A phenylalanine on a strand near the start of the chain is the only aromatic residue in this binding site. Around it lie charged and polar side chains and a leucine-studded helical surface. The target was a RelE/ParE family toxin from a Saprospiraceae bacterium, and the binder was a nanobody, numbered here sequentially rather than by an antibody scheme. Every structure, and every gain, loss or tie in binding, was computed rather than measured.

Target sequence: MEIRFAKTATFDLNNILEYHSNEWGEKAAVKFQSKLEHLMNLISSNSYLGVLENSWNRIYGILLIKNVRVYYRIRDEKLIIPALKTESLTKIPYTKASIKIKI

Starting nanobody: QVQLVESGGGLVQAGGSLRLSCAASRSDIIVKLMGWYRQAPGKQRELVADITIAGATNYADSVKGRFTIARDNAKNTAYLQMNSLKPEDTAVYYCNAKLLGSGNEELWGQGTQVTVSS

Predicted complex (target, then binder):
């Protein structure tokens, strides 16, 4: 399944990677990247693993790690990632209701 | 669908410097690993340097201390700064990128000639 990231999701990922690298070192950031890759593969095999978070836009949410949630949608056999959000790290203005999927 | 757009390269005298660039043609993908391989005539393609999205770098022993790889994740672009060039660095340099989540989809650039004259 082809995977696409909205511009907002690439911004979120860069911020999270930078935070992990600054707080726990480069190896922790690489480990986070590996967990994200594994989760994307799981969703590609079973797109309903997440919880429906926004029924209007058909956006699912799933925990990647304790405090990081990945939002995704399936459209036209593509996995689309509009956002990644943290409870303690994020300065990101996105809310579930305001997330728009950009391709 | 996704292309690697390469720039830089050319002819330089020994001791000189060159900077290679490689950009993925789309911004809606995540490139988990970007780097360069090189191939001299009659030799096998060898890794020169690569860098993960998290910033972890890896260098061939023959280029350590002379070459520096960096990336700009917002632009899906990598840069290879090649300093103190030697004639043995003469090769075609191929950009390589591995994408996140597409079964480890791998992309290759068309290659950039680097020639170091004494």
């Amino acid at each position: 399944m082809e995977i696409r990231f909205a511009k907002t999701a690439t911004f979120d990922l860069n911020n999270i990677l930078e935070y992990h690298s600054n707080e726990w070192g480069e190896k922790a950031a690489v480990k986070f990247q590996s967990k994200l890759e594994h989760l994307m593969n799981l969703i590609s095999s079973n797109s309903y693993l997440g919880v429906l978070e926004n029924s209007w836009n058909r956006i699912y949410g799933i925990l990647l790690i304790k405090n990081v949630r990945v939002y995704y949608r399936i459209r036209d056999e593509k996995l689309i990632i509009p956002a990644l959000k943290t409870e303690s790290l994020t300065k990101i203005p996105y809310t579930k209701a305001s997330i728009k999927i950009k391709i | 669908q996704v292309q690697l757009v390469e720039s830089g390269g050319g002819l330089v005298q020994a001791g000189g410097s060159l900077r290679l660039s490689c950009a993925a043609s789309r911004s809606d993908i995540i490139v988990k690993l970007m780097g360069w391989y090189r191939q001299a005539p009659g030799k096998q393609r060898e890794l020169v340097a690569d860098i993960t999205i998290a910033g972890a770098t890896n260098y061939a022993d023959s280029v350590k201390g002379r070459f520096t790889i960096a990336r700009d994740n917002a632009k899906n672009t990598a840069y290879l700064q090649m300093n103190s060039l030697k004639p043995e660095d003469t090769a075609v340099y191929y950009c390589n990128a591995k994408l996140l989540g597409s079964g480890n989809e791998e992309l290759w650039g068309q290659g950039t000639q680097v020639t170091v004259s004494s």

In the starting model, the nanobody's CDR1 loop lay along the target's Arg4 and Phe5 and reached its Glu37. CDR2 covered the target's helical surface around Leu17 and Gln33, while CDR3 leaned on its Phe5, Leu36 and Glu37. Each mutant was made from the best design so far and compared with it.

The first mutant combined R26I in CDR1 with L100I and G101N in CDR3, and the way I read the prediction, it was a loss for binding. Arg26 had formed a salt bridge with target Glu2, and Leu100 had rested against target Phe5, Leu36 and Glu37. The mutant could not be placed reliably, so the cause stayed unclear.

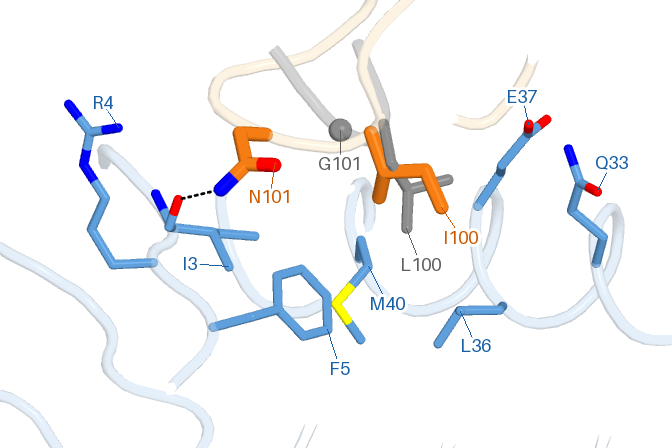
L100I and G101N near target Phe5, Leu36 and Glu37, with old side chains in gray, new ones in orange and target residues in blue. Each close-up shows one of several predicted models, with close polar atoms joined by dashes; some don't hold up in repeat predictions, and the text doesn't count them.

The predicted effect of V31L in CDR1 with I53L in CDR2 was stronger binding. Position 31 made no lasting contact either way. Leu53 kept the isoleucine's contacts with target Leu17 and Gln33 and also reached Leu13, perhaps because leucine branches farther from the backbone. Elsewhere, the backbone of Gly101 gained a hydrogen bond to target Glu37, while Leu100 let go of target Phe5 and Leu36. Both substitutions were kept.

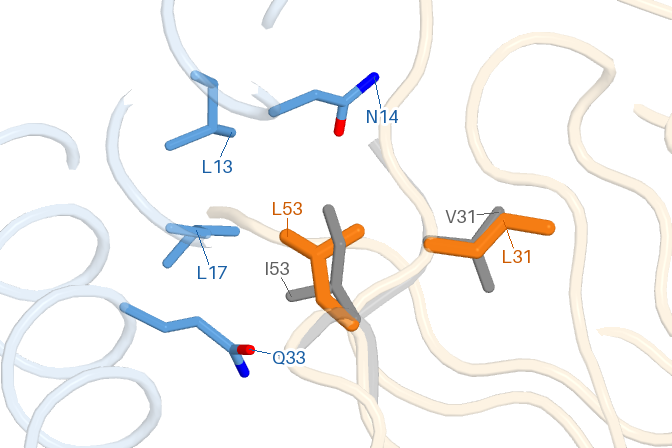
I53L and V31L, with target Leu13, Leu17 and Gln33.

With R26Y and L100D, predicted binding went down sharply. Arg26's salt bridge to target Glu2 was no longer possible, and no dependable model of the complex emerged. Leu100 had sat against target Glu37 and Met40, so an aspartate there would plausibly face both a like charge and a greasy neighbor.

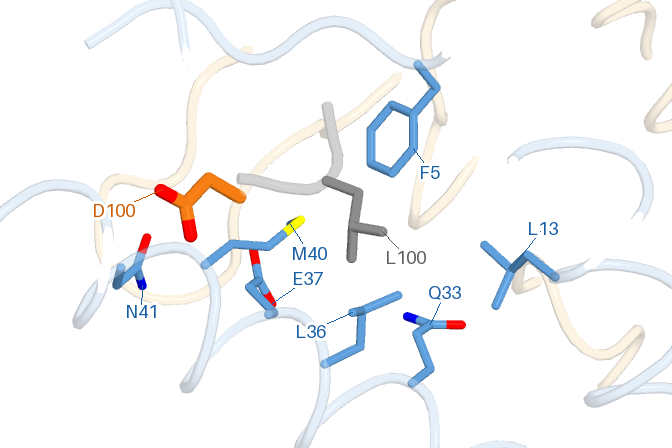
L100D laid onto the earlier design's pose, near target Glu37 and Met40.

The sequence containing D28W in CDR1 and A56G in CDR2 was predicted to bind far more loosely. Asp28 had formed a salt bridge with target Arg4 and a backbone hydrogen bond with target Phe5, while Ala56's backbone had bonded to target Glu26. The mutant's position was uncertain, but tryptophan cannot replace that charge pairing.

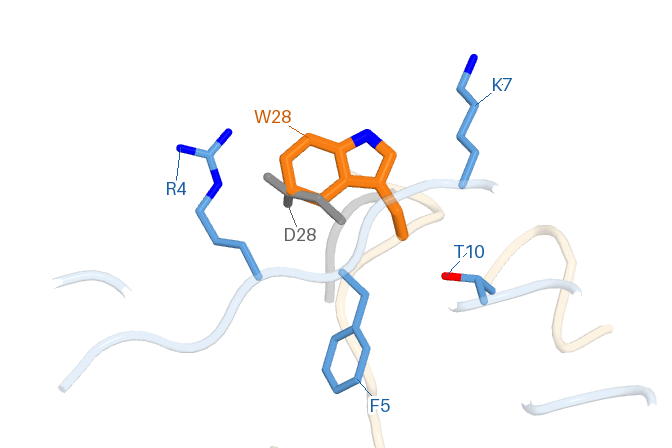
D28W laid onto the earlier design's pose, beside target Arg4 and Phe5.

In silico, the affinity of the mutant with K32R in CDR1 and L99G in CDR3 fell far below that of the best design so far. Lys32 had made a salt bridge with target Glu37, which Leu99 only grazed, and the new complex could not be modelled with confidence. Arginine preserves the charge, so its different shape, or a loop loosened by glycine, may have been responsible.

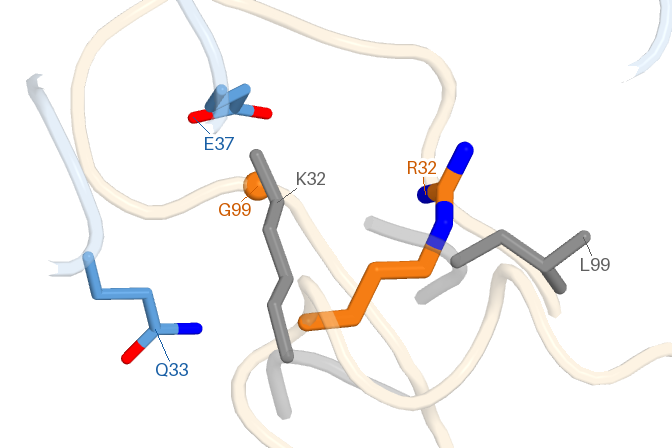
K32R and L99G, with target Gln33 and Glu37.

As I see it, I30V in CDR1 with A54L in CDR2 was a predicted gain. The smaller Val30 still nestled against target Phe5 and Leu13. Ala54 had contacted target Ala29, and leucine extended that to target Leu17 and Val30. The added hydrophobic contact may have helped, though neither substitution was tested alone. Both were carried forward.

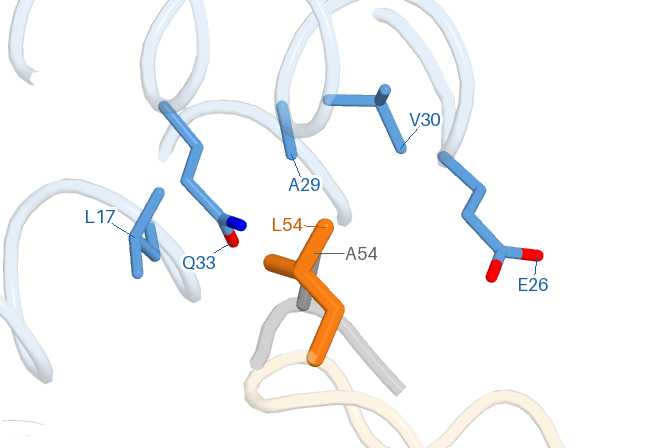
A54L among target Leu17, Ala29 and Val30.

The expected effect of K32F with the CDR3 substitutions S102D and G103R was much weaker binding. Phenylalanine could not reproduce Lys32's salt bridge to target Glu37. Ser102 had touched target Ile3 and hydrogen-bonded with target Met1 and Asn41, and Gly103 had skimmed that asparagine. No trustworthy pose showed what replaced these contacts.

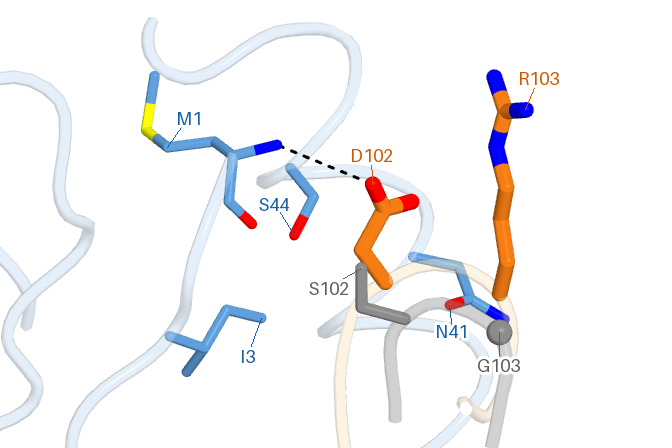
S102D and G103R near target Met1, Ile3 and Asn41.

With S102G, N104D and E106Q, all in CDR3, computed binding went up. Gly102 gave up the serine's contacts and merely brushed target Glu37, while neither Asp104 nor Gln106 held on to the target. The contacts did not explain the gain, but this became the best design so far.

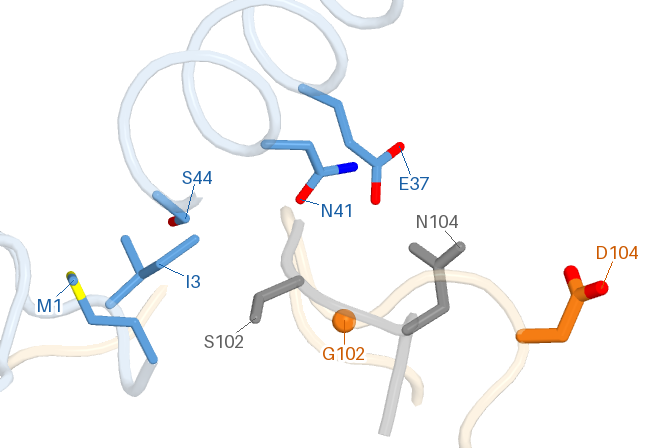
S102G and N104D, with target Met1, Ile3, Glu37 and Asn41.

The sequence containing L54M, A56F and L99R was modelled as binding far more loosely. Met54 kept the leucine's partners, Phe56 pressed against target Glu26, and Arg99 hydrogen-bonded to the backbone of target Ile3. Arg26 also traded contact with target Arg4 for a salt bridge to Glu2. Nothing there accounted for so large a drop, a reminder that new contacts need not mean a better design.

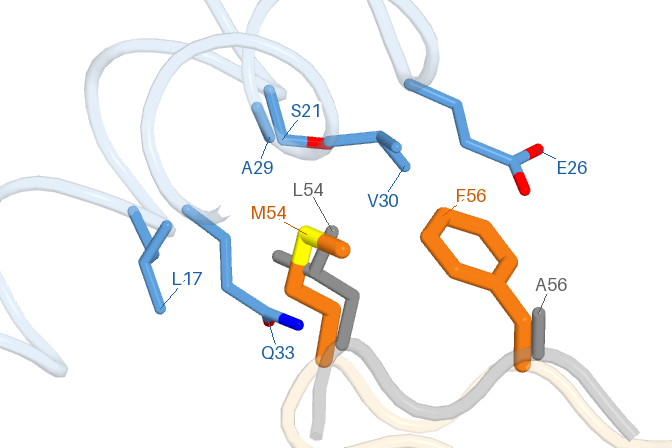
L54M and A56F, with target Leu17, Glu26, Ala29 and Val30.

In silico, the mutant carrying T52I and L54A in CDR2 and E105P in CDR3 improved in affinity. Thr52 had made no lasting contact, whereas isoleucine settled against target Val30 and Gln33. Position 54, an alanine again, lost target Leu17 but met Gln33, and the backbones of binder residues 32, 53 and 54 now hydrogen-bonded to that glutamine. Pro105 stayed clear of the target, and Gly101 lost its bond to target Glu37. My inference is that Ile52 and a small neighbor together seated the loop more snugly. All three substitutions were kept.

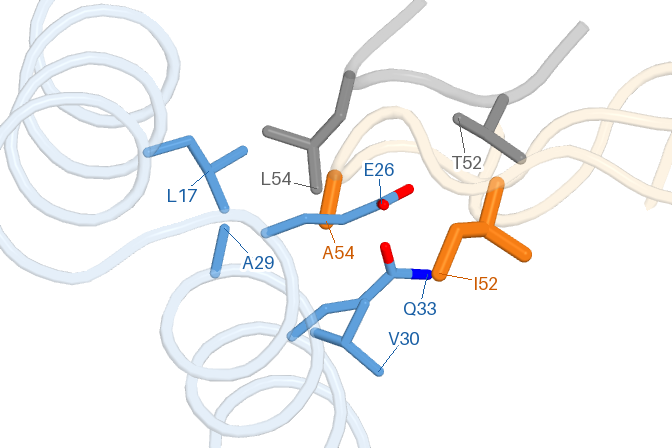
L54A and T52I, with target Ala29, Val30 and Gln33.

By my reading, R26W with L53D and G55Y was a large predicted loss. The nanobody adopted a different pose, with Trp26 on target Lys7, Asp53 on target Trp56 and Tyr55 making no stable contact. Leu53 had lain against target Leu17, a hydrophobic spot that probably suits a carboxylate poorly.

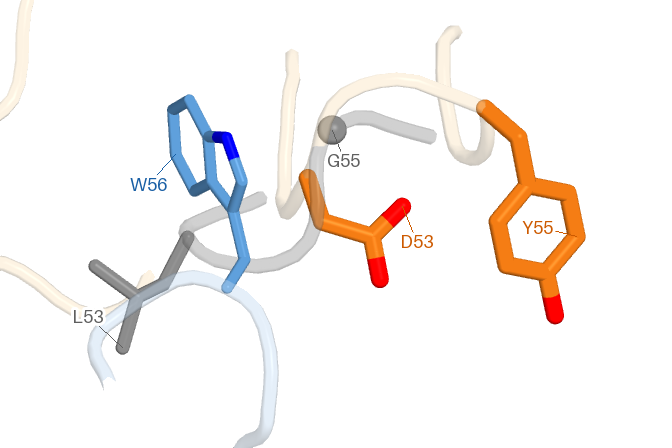
L53D and G55Y with target Trp56, the old binder laid onto the new pose.

The predicted effect of I52S, A54I and T57Y, all in CDR2, was weaker binding. Ser52 lost the isoleucine's hold on target Val30 and Gln33, Ile54 shifted toward target Leu17 and Glu26, and Tyr57 found no partner. The backbone hydrogen bonds to target Gln33 disappeared, which suggested that they depended on the side chains at 52 and 54.

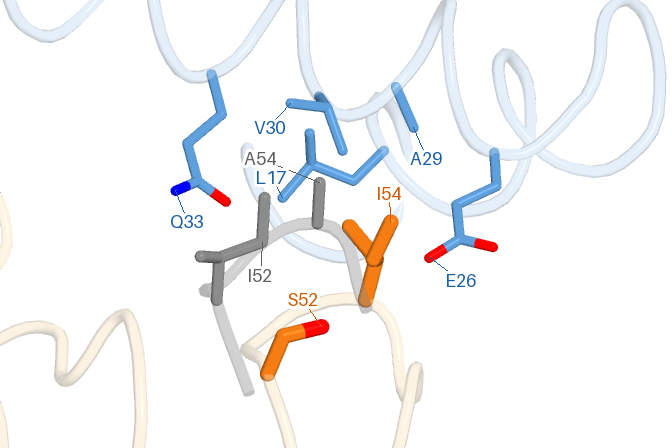
A54I and I52S, with target Leu17, Glu26, Val30 and Gln33.

With D28W and I52N, predicted binding dropped steeply. The pair removed both the acid facing target Arg4 and the hydrophobic side chain on target Val30. As with the earlier Trp28 mutant, no convincing placement was found, though a second substitution again shared the suspicion.

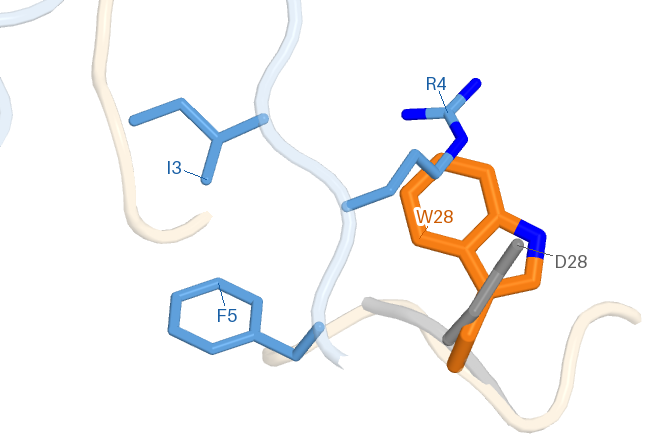
D28W laid onto the earlier design's pose, near target Ile3, Arg4 and Phe5.

The sequence containing D28S, I52V and G101T was predicted to bind more loosely. Ser28 left target Arg4 and Phe5 for Lys7, and the shorter Val52 kept target Gln33 but missed Val30. Thr101 gained a hydrogen bond to the backbone of target Ile3, while Gly102 lost one to target Met1. The missing salt bridge and reduced packing were both plausible causes.

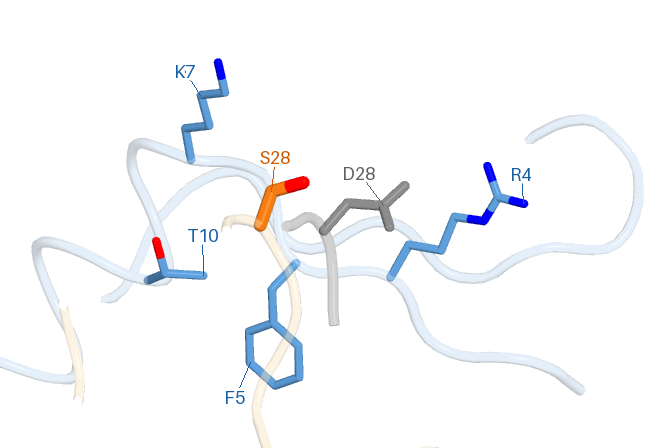
D28S near target Arg4, Phe5 and Lys7.

In silico, affinity declined greatly with V30W and T57Y. The binder's Val30 had fitted against target Phe5 and Leu13. In the mutant's altered pose, Trp30 lay on target Glu26, Val30 and Gln33, and Tyr57 met target Arg4. The original spot may have been too tight for tryptophan.

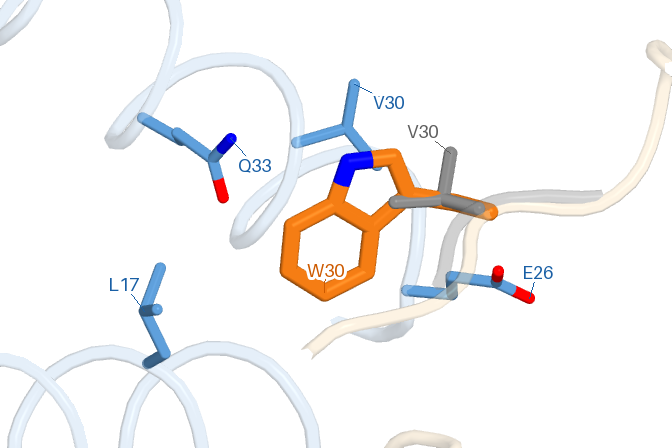
V30W with target Glu26, Val30 and Gln33, the old binder laid onto the new pose.

To my eye, L53Y, A54Y and T57Y amounted to a large computed loss. Tyr53 spread over target Leu13, Leu17 and Gln33 and hydrogen-bonded to Asn14, Tyr54 reached target Glu18 and Ser21, and Tyr57 engaged nothing. Meanwhile Lys32 and Ile52 lost their contacts with target Gln33. The rings may have pushed the loop out of its close fit.

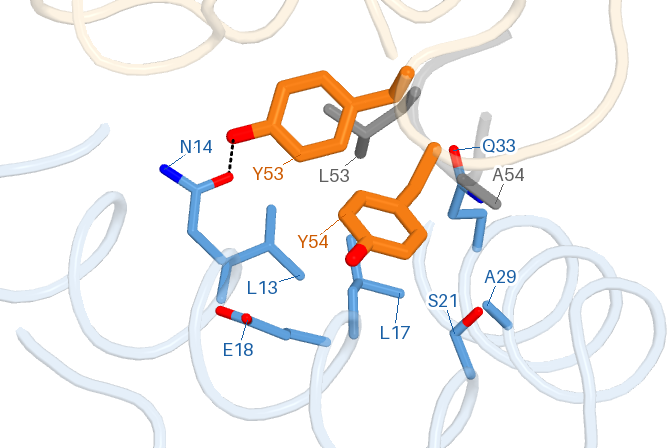
A54Y and L53Y, with target Asn14, Leu17, Glu18, Ser21 and Gln33.

The expected effect of R26K and S27T in CDR1 was neither stronger nor weaker binding. Lysine, like arginine, left a positive charge near target Arg4, and threonine, like serine, only grazed target Thr10. The chemistry had hardly changed, and the substitutions were not kept.

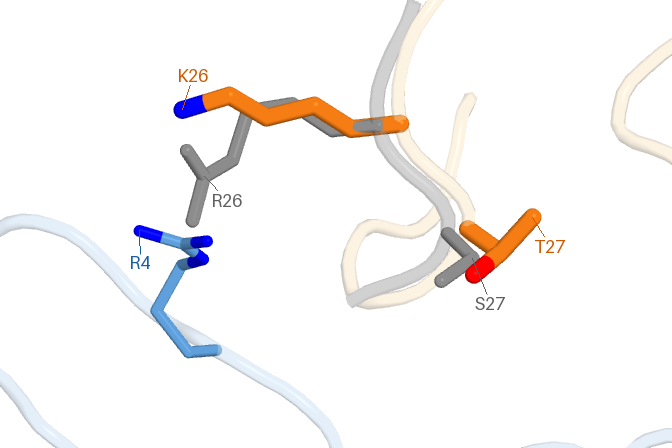
R26K and S27T beside target Arg4.

With L100I, D104G and Q106S, predicted binding stayed put. Ile100 retained the leucine's contacts with target Leu36, Glu37 and Met40 and added Phe5, while Gly104 and Ser106 stayed off the target. Gly102 swapped its hydrogen bond to target Met1 for one to Ser44. Isoleucine thus seemed tolerable at 100, at least in this background, but the mutant was not adopted.

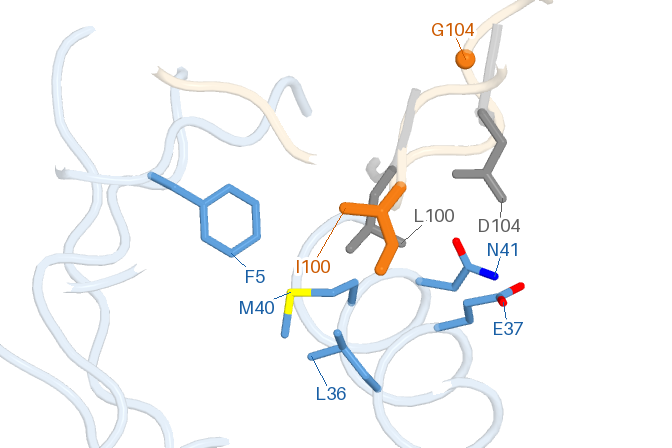
L100I and D104G, with target Phe5, Leu36, Glu37, Met40 and Asn41.

The best design overall was the one that emerged from T52I, L54A and E105P. It had a confidently modelled interface and was predicted to bind far better than the start, from which it differed by I30V, V31L, T52I, I53L, S102G, N104D, E105P and E106Q.

Final nanobody: QVQLVESGGGLVQAGGSLRLSCAASRSDIVLKLMGWYRQAPGKQRELVADIILAGATNYADSVKGRFTIARDNAKNTAYLQMNSLKPEDTAVYYCNAKLLGGGDPQLWGQGTQVTVSS

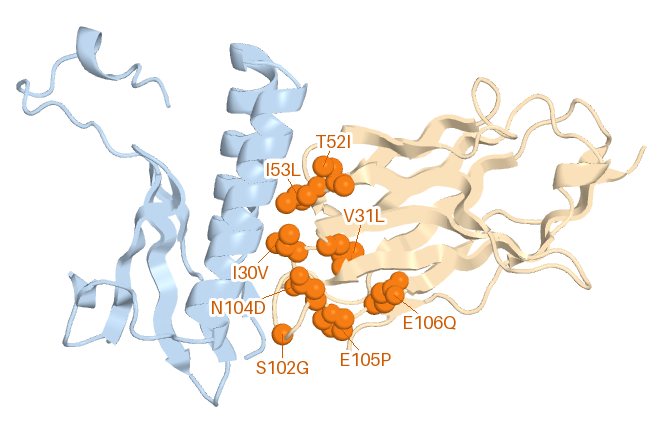
The final complex, with the target in pale blue, the binder in pale orange and side chains that differ from the start as orange spheres.

Because substitutions always came in groups, the lessons are inferences. The predictions favored two charged anchors on the binder, Asp28 against target Arg4 and Lys32 against target Glu37, and every mutant that replaced either fared worse. They also favored modest aliphatic side chains: valine at 30 on target Phe5 and Leu13, isoleucine at 52 on target Val30 and Gln33, leucine at 53 on target Leu17, and leucine or isoleucine at 100 on target Leu36 and Met40. Leucine at 54 served in one improved design, but alanine beside Ile52 accompanied the best, where target Gln33 hydrogen-bonded to the binder's backbone.

The predictions disfavored mutants with aromatic rings in CDR1 or CDR2, aspartate at 53 or 100, or a small or polar replacement for Ile52. Binder positions 104 to 106 made little contact and looked more forgiving. On this target, the models preferred a close fit from compact side chains over added bulk.